A tyrosine stands amid leucines, a serine and basic side chains on one helical face of the target, the retrotransposon gag domain-containing protein of Austropuccinia psidii MF-1.

Target sequence: MKAPECFDGTQTFKVRSFIQSCQLIFHNKLANFSQDRKKVLYATSFLIGRAAKWIEPYLSNLNNQDSSYLFNSWPLFESQLFTLFGNPNEVRKAEAELDGFRMKEGGNVALYIADFRSLGSRIGYWGERALIHNFRKGLASRILDQFAFHPSNIDSLQDLMDISLEIDTRYNERQKEKKPEASKSNYSHH

Starting minibinder, 89 residues: SSDEEAQAAVRALIESGGGDTNADFLEEFIEKATFLPELVRDLFRDILQNLREGDTEQAKHFLRFVIRMPGVFHPLAREFARVLLERLQ

Here is the predicted structure of the unmutated complex.
Amino acid sequence: MKAPECFDGTQTFKVRSFIQSCQLIFHNKLANFSQDRKKVLYATSFLIGRAAKWIEPYLSNLNNQDSSYLFNSWPLFESQLFTLFGNPNEVRKAEAELDGFRMKEGGNVALYIADFRSLGSRIGYWGERALIHNFRKGLASRILDQFAFHPSNIDSLQDLMDISLEIDTRYNERQKEKKPEASKSNYSHH
Amino acid sequence: SSDEEAQAAVRALIESGGGDTNADFLEEFIEKATFLPELVRDLFRDILQNLREGDTEQAKHFLRFVIRMPGVFHPLAREFARVLLERLQ
Repeated sequence: MKAPECFDGTQTFKVRSFIQSCQLIFHNKLANFSQDRKKVLYATSFLIGRAAKWIEPYLSNLNNQDSSYLFNSWPLFESQLFTLFGNPNEVRKAEAELDGFRMKEGGNVALYIADFRSLGSRIGYWGERALIHNFRKGLASRILDQFAFHPSNIDSLQDLMDISLEIDTRYNERQKEKKPEASKSNYSHH
Repeated sequence: SSDEEAQAAVRALIESGGGDTNADFLEEFIEKATFLPELVRDLFRDILQNLREGDTEQAKHFLRFVIRMPGVFHPLAREFARVLLERLQ
């Protein structure tokens, strides 16, 4: 697992990749990162230059257990990095793209998932609730209609994606059962 | 005071070079450095875990972080980090 590249705050396009590198480490070492303040301290160790100067006053609060809200919240730390060192036009552009992102009604759910993950990674700081909302909003009606009959709770983005794949797979199998020979010619004209 | 005694113990540890291994040296430091904030002590426990797992480059990274932040980390913690970093190179 590769450690994050040091971040000096001078290149706005690097904010997203820095955060993503940290999050990958956190996911691979969950036991070490059960507390947000350990996540924030880890990321801080890779800050240099302008970014280090920004965080330094917050680090002096290490001796005051009650004071540093920034060290107690990974989402707040992440938000501050984007606000101070990010390109707000690029983030707003990616958000607008994701807000309007839809799969085609006859489209492939696996492809939609791949495109959604790619676009979501360009934003970098959306919480899981926002991702779930936008993913569901972009699903084709044939998939959405089947959620009413699905027995499982959808508590995570991964659950939503898995169930959507299951529904799409079942739909494709059913189309083959109805029109074994004809399905080849119909499919080629989307 | 107990803090003064702990600091003297840490100075003695730094001068003597501690136990047989770098991990033992660090473990003695964590045990004696009761005057440090708990988050800082946790950082050194994470460094110890890195050393025991063989991830020396990650351990060195955190030691360099401690060294380069005067005014944030206690001078004895920074001095210990310098000594340990040198032993690891």

That tyrosine is Y42, and the binder faces it with helices 3 and 4. Each round mutates the parent, the best design so far, which stays unchanged unless a variant beats it. All structures and binding effects here are computed, not measured.

## Round 1

Is binding to the target preserved, improved, or reduced following H61V and F65Q?

Prediction: Greatly reduced. In the parent, H61 hydrogen-bonds to target S45, while F65 rests against target L41, T44 and S45. The variant cannot be placed reliably, and the two mutations' effects cannot be separated.

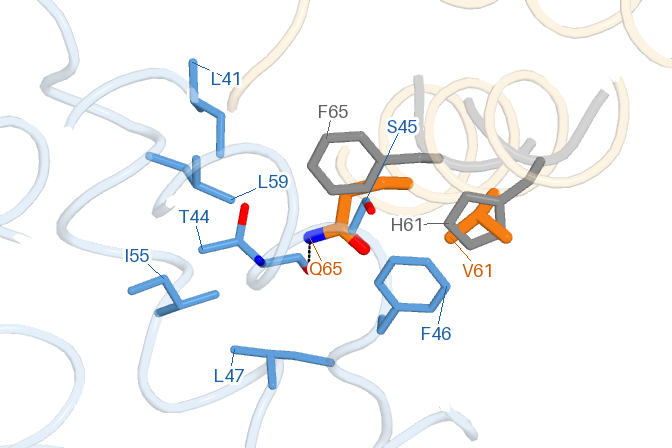
H61V and F65Q, with old side chains gray, new ones orange, and target residues including L41, T44 and S45 blue. Throughout, dashed lines are the polar contacts of just the one model drawn; the text counts only contacts that most of the models share.

## Round 2

What happens to binding when the binder carries F62R?

Prediction: It probably deteriorates sharply. Binder F62 lies against target Y42 and S45, whereas arginine only grazes Y42, and contacts elsewhere disappear. This spot seems to suit an aromatic ring.

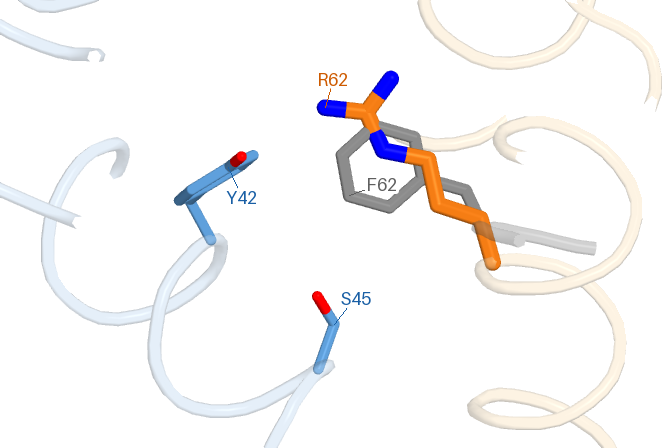
F62R beside target Y42 and S45.

## Round 3

If we make L39D, do we lose affinity?

Prediction: Yes, computed affinity falls. The leucine nestles among target R37, L41 and L62. Aspartate gains a salt bridge to R37 but leaves L41, suggesting that nonpolar contact matters more here than charge.

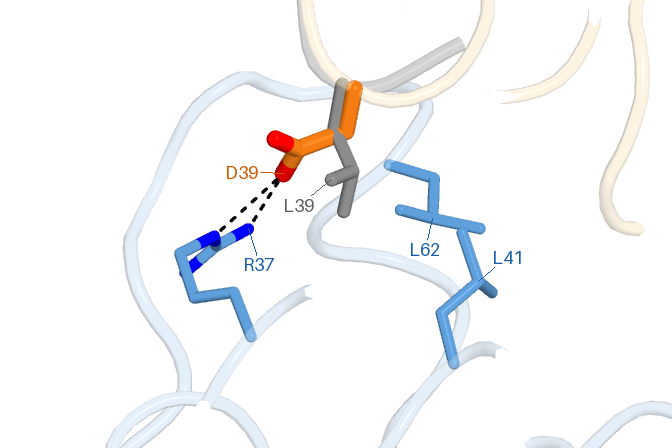
L39D with target R37, L41 and L62.

## Round 4

Does Q58I preserve, improve, or reduce binding?

Prediction: It reduces binding. Binder Q58 skims target A3, Y42 and F46, while isoleucine finds no lasting contact. Such faint contacts hardly explain the drop.

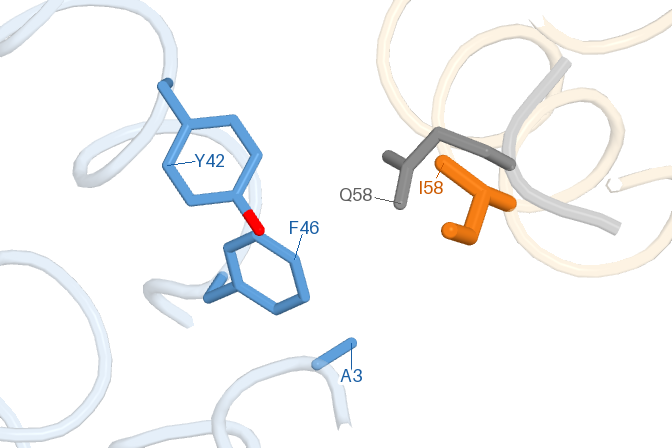
Q58I with target A3, Y42 and F46.

## Round 5

How does binding respond to F65D and M69G?

Prediction: It probably deteriorates severely. The binder gives up both the ring beside target T44 and S45 and the methionine against target E56. No dependable complex emerges to show which loss matters more.

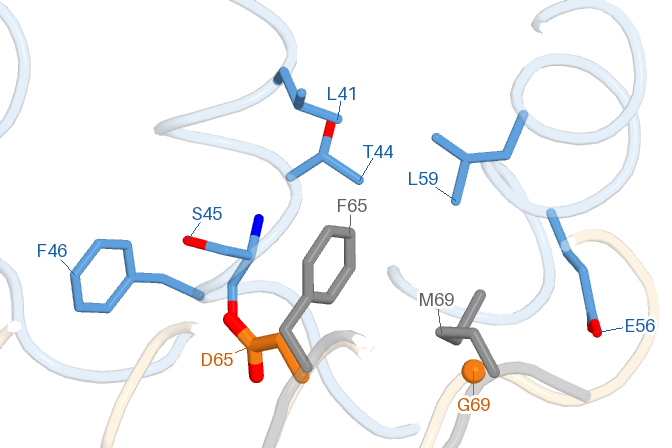
F65D and M69G overlaid on the parent's pose, near target T44, S45 and E56.

## Round 6

Do we lose affinity with T21S?

Prediction: No, modelled affinity is kept. Neither side chain steadily reaches the target from this binder loop. With no gain, the mutation is dropped.

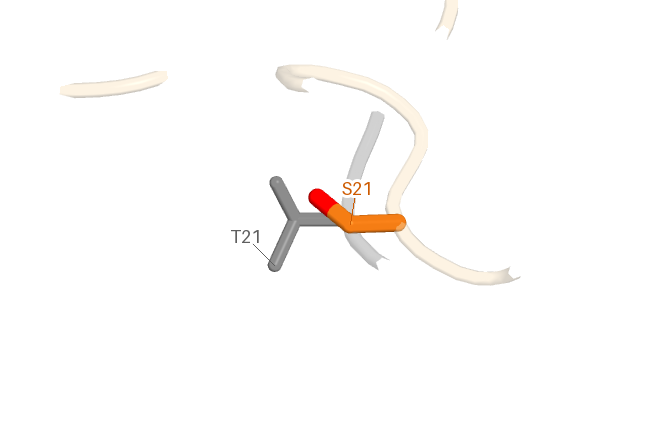
T21S, with no target residue close enough to draw.

## Round 7

Is binding preserved, improved, or reduced after L39I and V72A?

Prediction: Preserved, so the parent stays. Binder I39 still meets target R37 and L41 and adds K38, while binder A72 retains target L59. Both leave target L62, but the remaining nonpolar contacts apparently suffice.

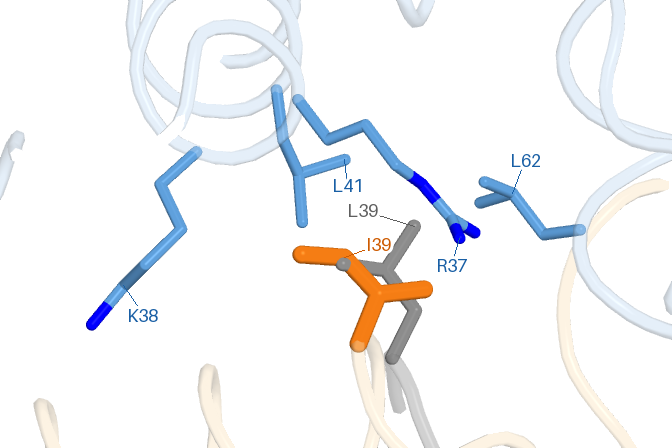
L39I among target R37, K38, L41 and L62.

## Round 8

What happens to binding with H61M?

Prediction: It probably deteriorates sharply. The histidine hydrogen-bonds to both backbone and side chain of target S45 and leans on target F46. Methionine yields no trustworthy placement, plausibly because its side chain cannot replace those bonds.

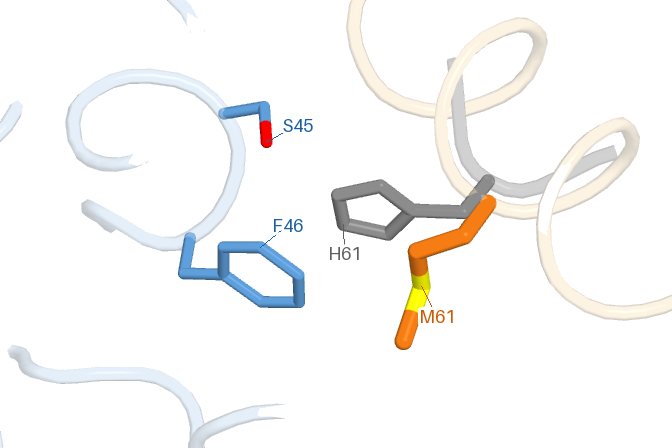
H61M with target S45 and F46.

## Round 9

If we make Q58M and F62Y, do we lose affinity?

Prediction: No, we are expected to gain it. Binder M58 settles onto target Y42 and F46, which glutamine only brushes, and binder Y62 keeps the ring contacts with target Y42 and S45. Elsewhere, binder D42 and D55 gain salt bridges to target R37 and K29, and binder E53 hydrogen-bonds to target N32, although some packing on target L41 goes. Neither mutation can be credited alone, and both enter the new parent.

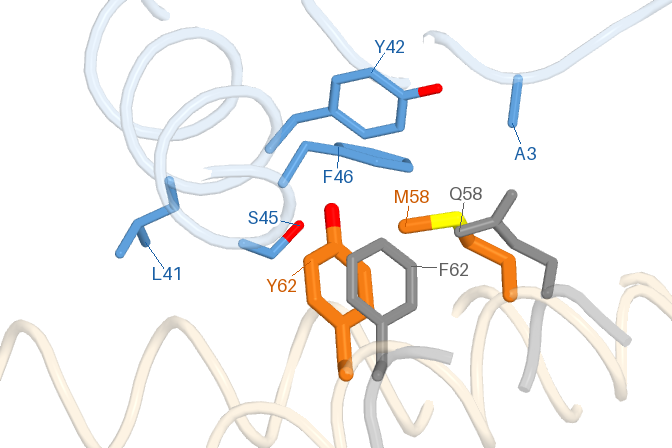
Q58M and F62Y near target Y42, S45 and F46.

## Round 10

Is binding preserved, improved, or reduced following M69W?

Prediction: Reduced. Binder M69 touches target E56 and L59, and tryptophan keeps both while adding target A52 and I55. The contacts leave the loss unexplained.

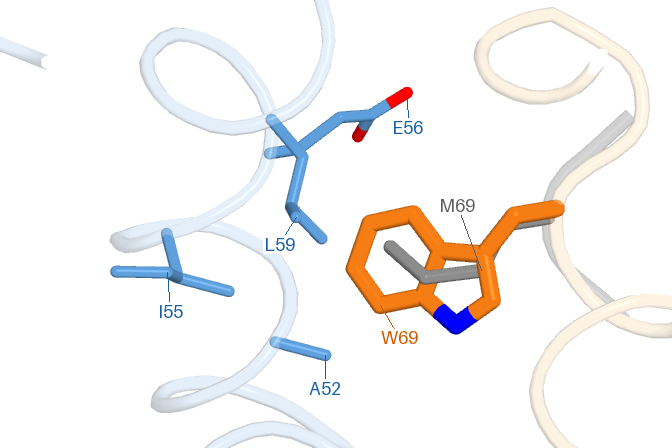
M69W with target A52, I55, E56 and L59.

## Round 11

What becomes of binding when the binder carries D42R?

Prediction: It probably deteriorates. The salt bridge from binder D42 to target R37 gives way to neighbouring positive charges, which likely repel. Binder D46 also loses its bridge to target K38.

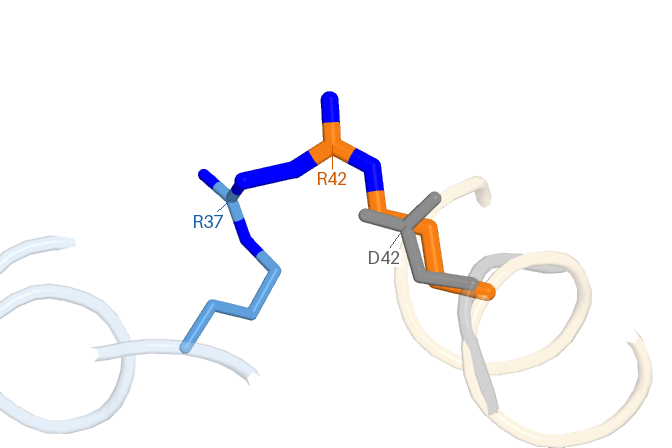
D42R opposite target R37.

## Round 12

Does H61Q cost us affinity?

Prediction: Yes, computed affinity falls. Glutamine keeps the bond to the backbone of target S45 and the contact with target F46. It loses histidine's packing on S45 and bond to that serine's hydroxyl, which may account for the decline.

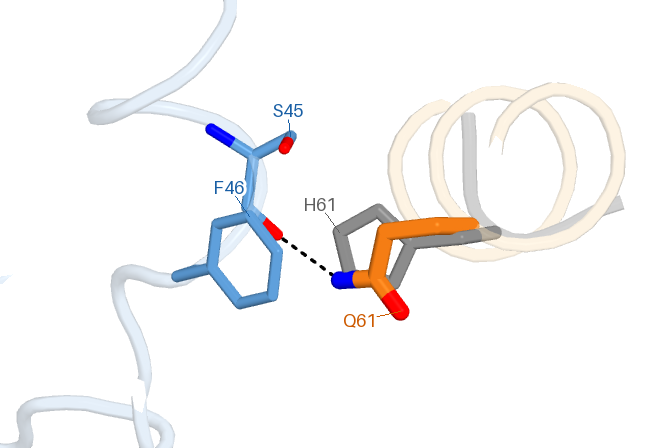
H61Q beside target S45 and F46.

## Round 13

Do F65N and R68W together preserve, improve, or reduce binding?

Prediction: They greatly reduce it. In the parent, F65 covers target T44 and S45, and R68 hydrogen-bonds to the target backbone at S45 and L47. The variant's position is too uncertain to describe new contacts, and neither mutation can be singled out.

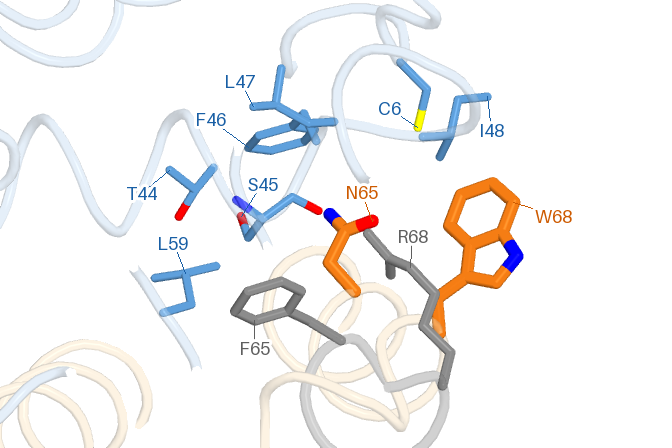
F65N and R68W near target T44, S45 and L47.

## Round 14

What happens to binding with Q49L and F65N?

Prediction: It probably deteriorates severely. Binder L49 loses glutamine's faint contact with target N32 and K38. Binder N65 bonds to the backbone of target S45 but leaves T44. Binder R68 also loses its bond to that serine, and binder M69 parts from target E56 and L59. The missing ring is a plausible cause, though it is not tested alone.

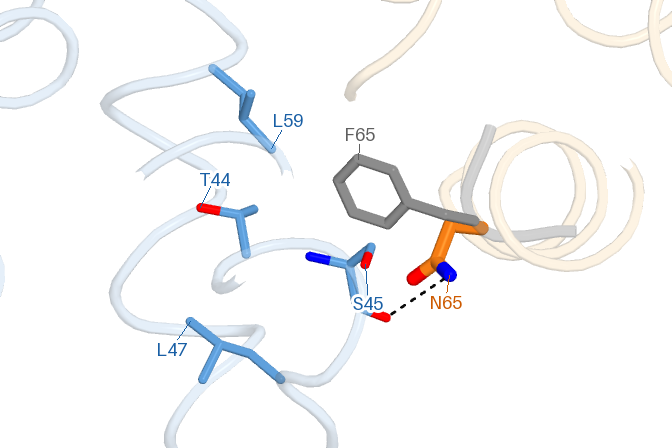
F65N with target T44, S45, L47 and L59.

## Round 15

If we make Q49M, do we lose affinity?

Prediction: No, modelled affinity holds. Methionine rests on target N32, where glutamine lightly touches target N32 and K38. The exchange brings no clear benefit and is not carried forward.

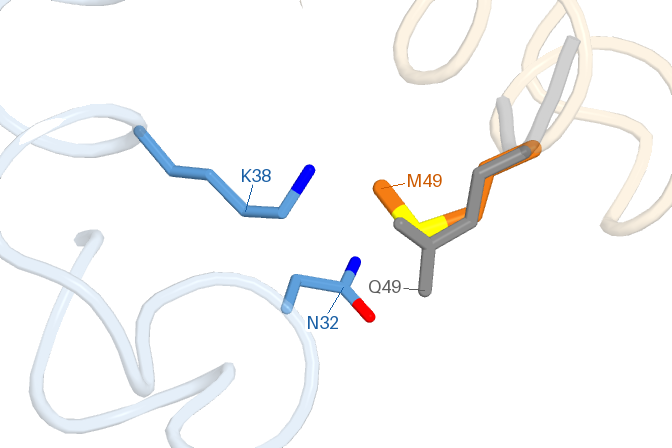
Q49M near target N32 and K38.

## Round 16

Is binding preserved, improved, or reduced following D46M?

Prediction: Improved. Binder D46 forms a salt bridge with target K38, whereas methionine lies across target K38, L41 and Y42. The lysine's carbon chain, the leucine and the ring offer a nonpolar surface, and covering it appears to outweigh the lost charge pair. The mutation is kept.

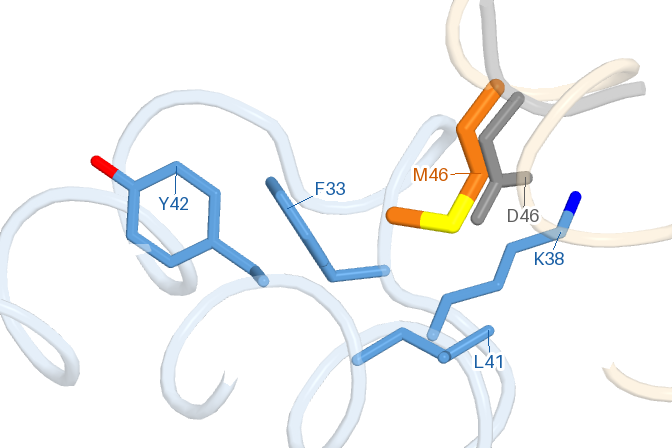
D46M among target F33, K38, L41 and Y42.

## What does this target want from a binder?

The best design carries D46M, Q58M and F62Y, and is predicted to bind far better than the start, with a confidently modelled interface.

Final sequence: SSDEEAQAAVRALIESGGGDTNADFLEEFIEKATFLPELVRDLFRMILQNLREGDTEMAKHYLRFVIRMPGVFHPLAREFARVLLERLQ

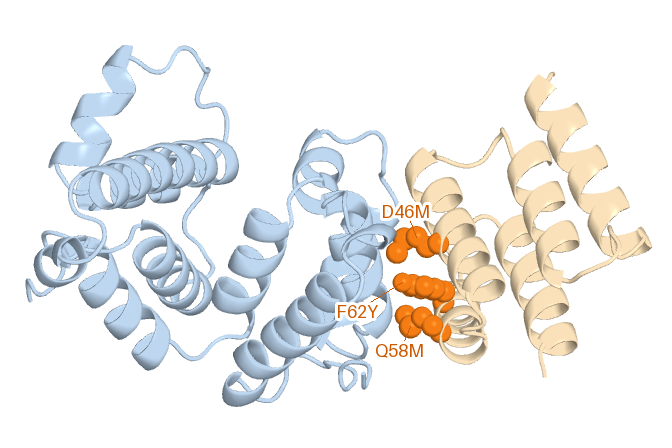
The final complex, target pale blue and binder pale orange, with mutated side chains as orange spheres.

The predictions favor nonpolar cover over target L41, Y42 and F46. On the binder, that means leucine or perhaps isoleucine at 39, methionine at 46, and an aromatic ring at 62, with M58 and Y62 supported as a pair. Around target S45, they favor binder H61 over every replacement tried. Binder F65 and R68 also look worth keeping, though that evidence comes from double mutations.

At the edges, the favored design sets binder D42 and D55 against target R37 and K29, gives target N32 hydrogen-bond partners, and lays binder M69 on target E56 and L59.

The predictions disfavor aspartate at binder position 39, arginine at 42 or 62, isoleucine at 58, and tryptophan at 69. An added salt bridge or a wider footprint does not by itself improve modelled binding.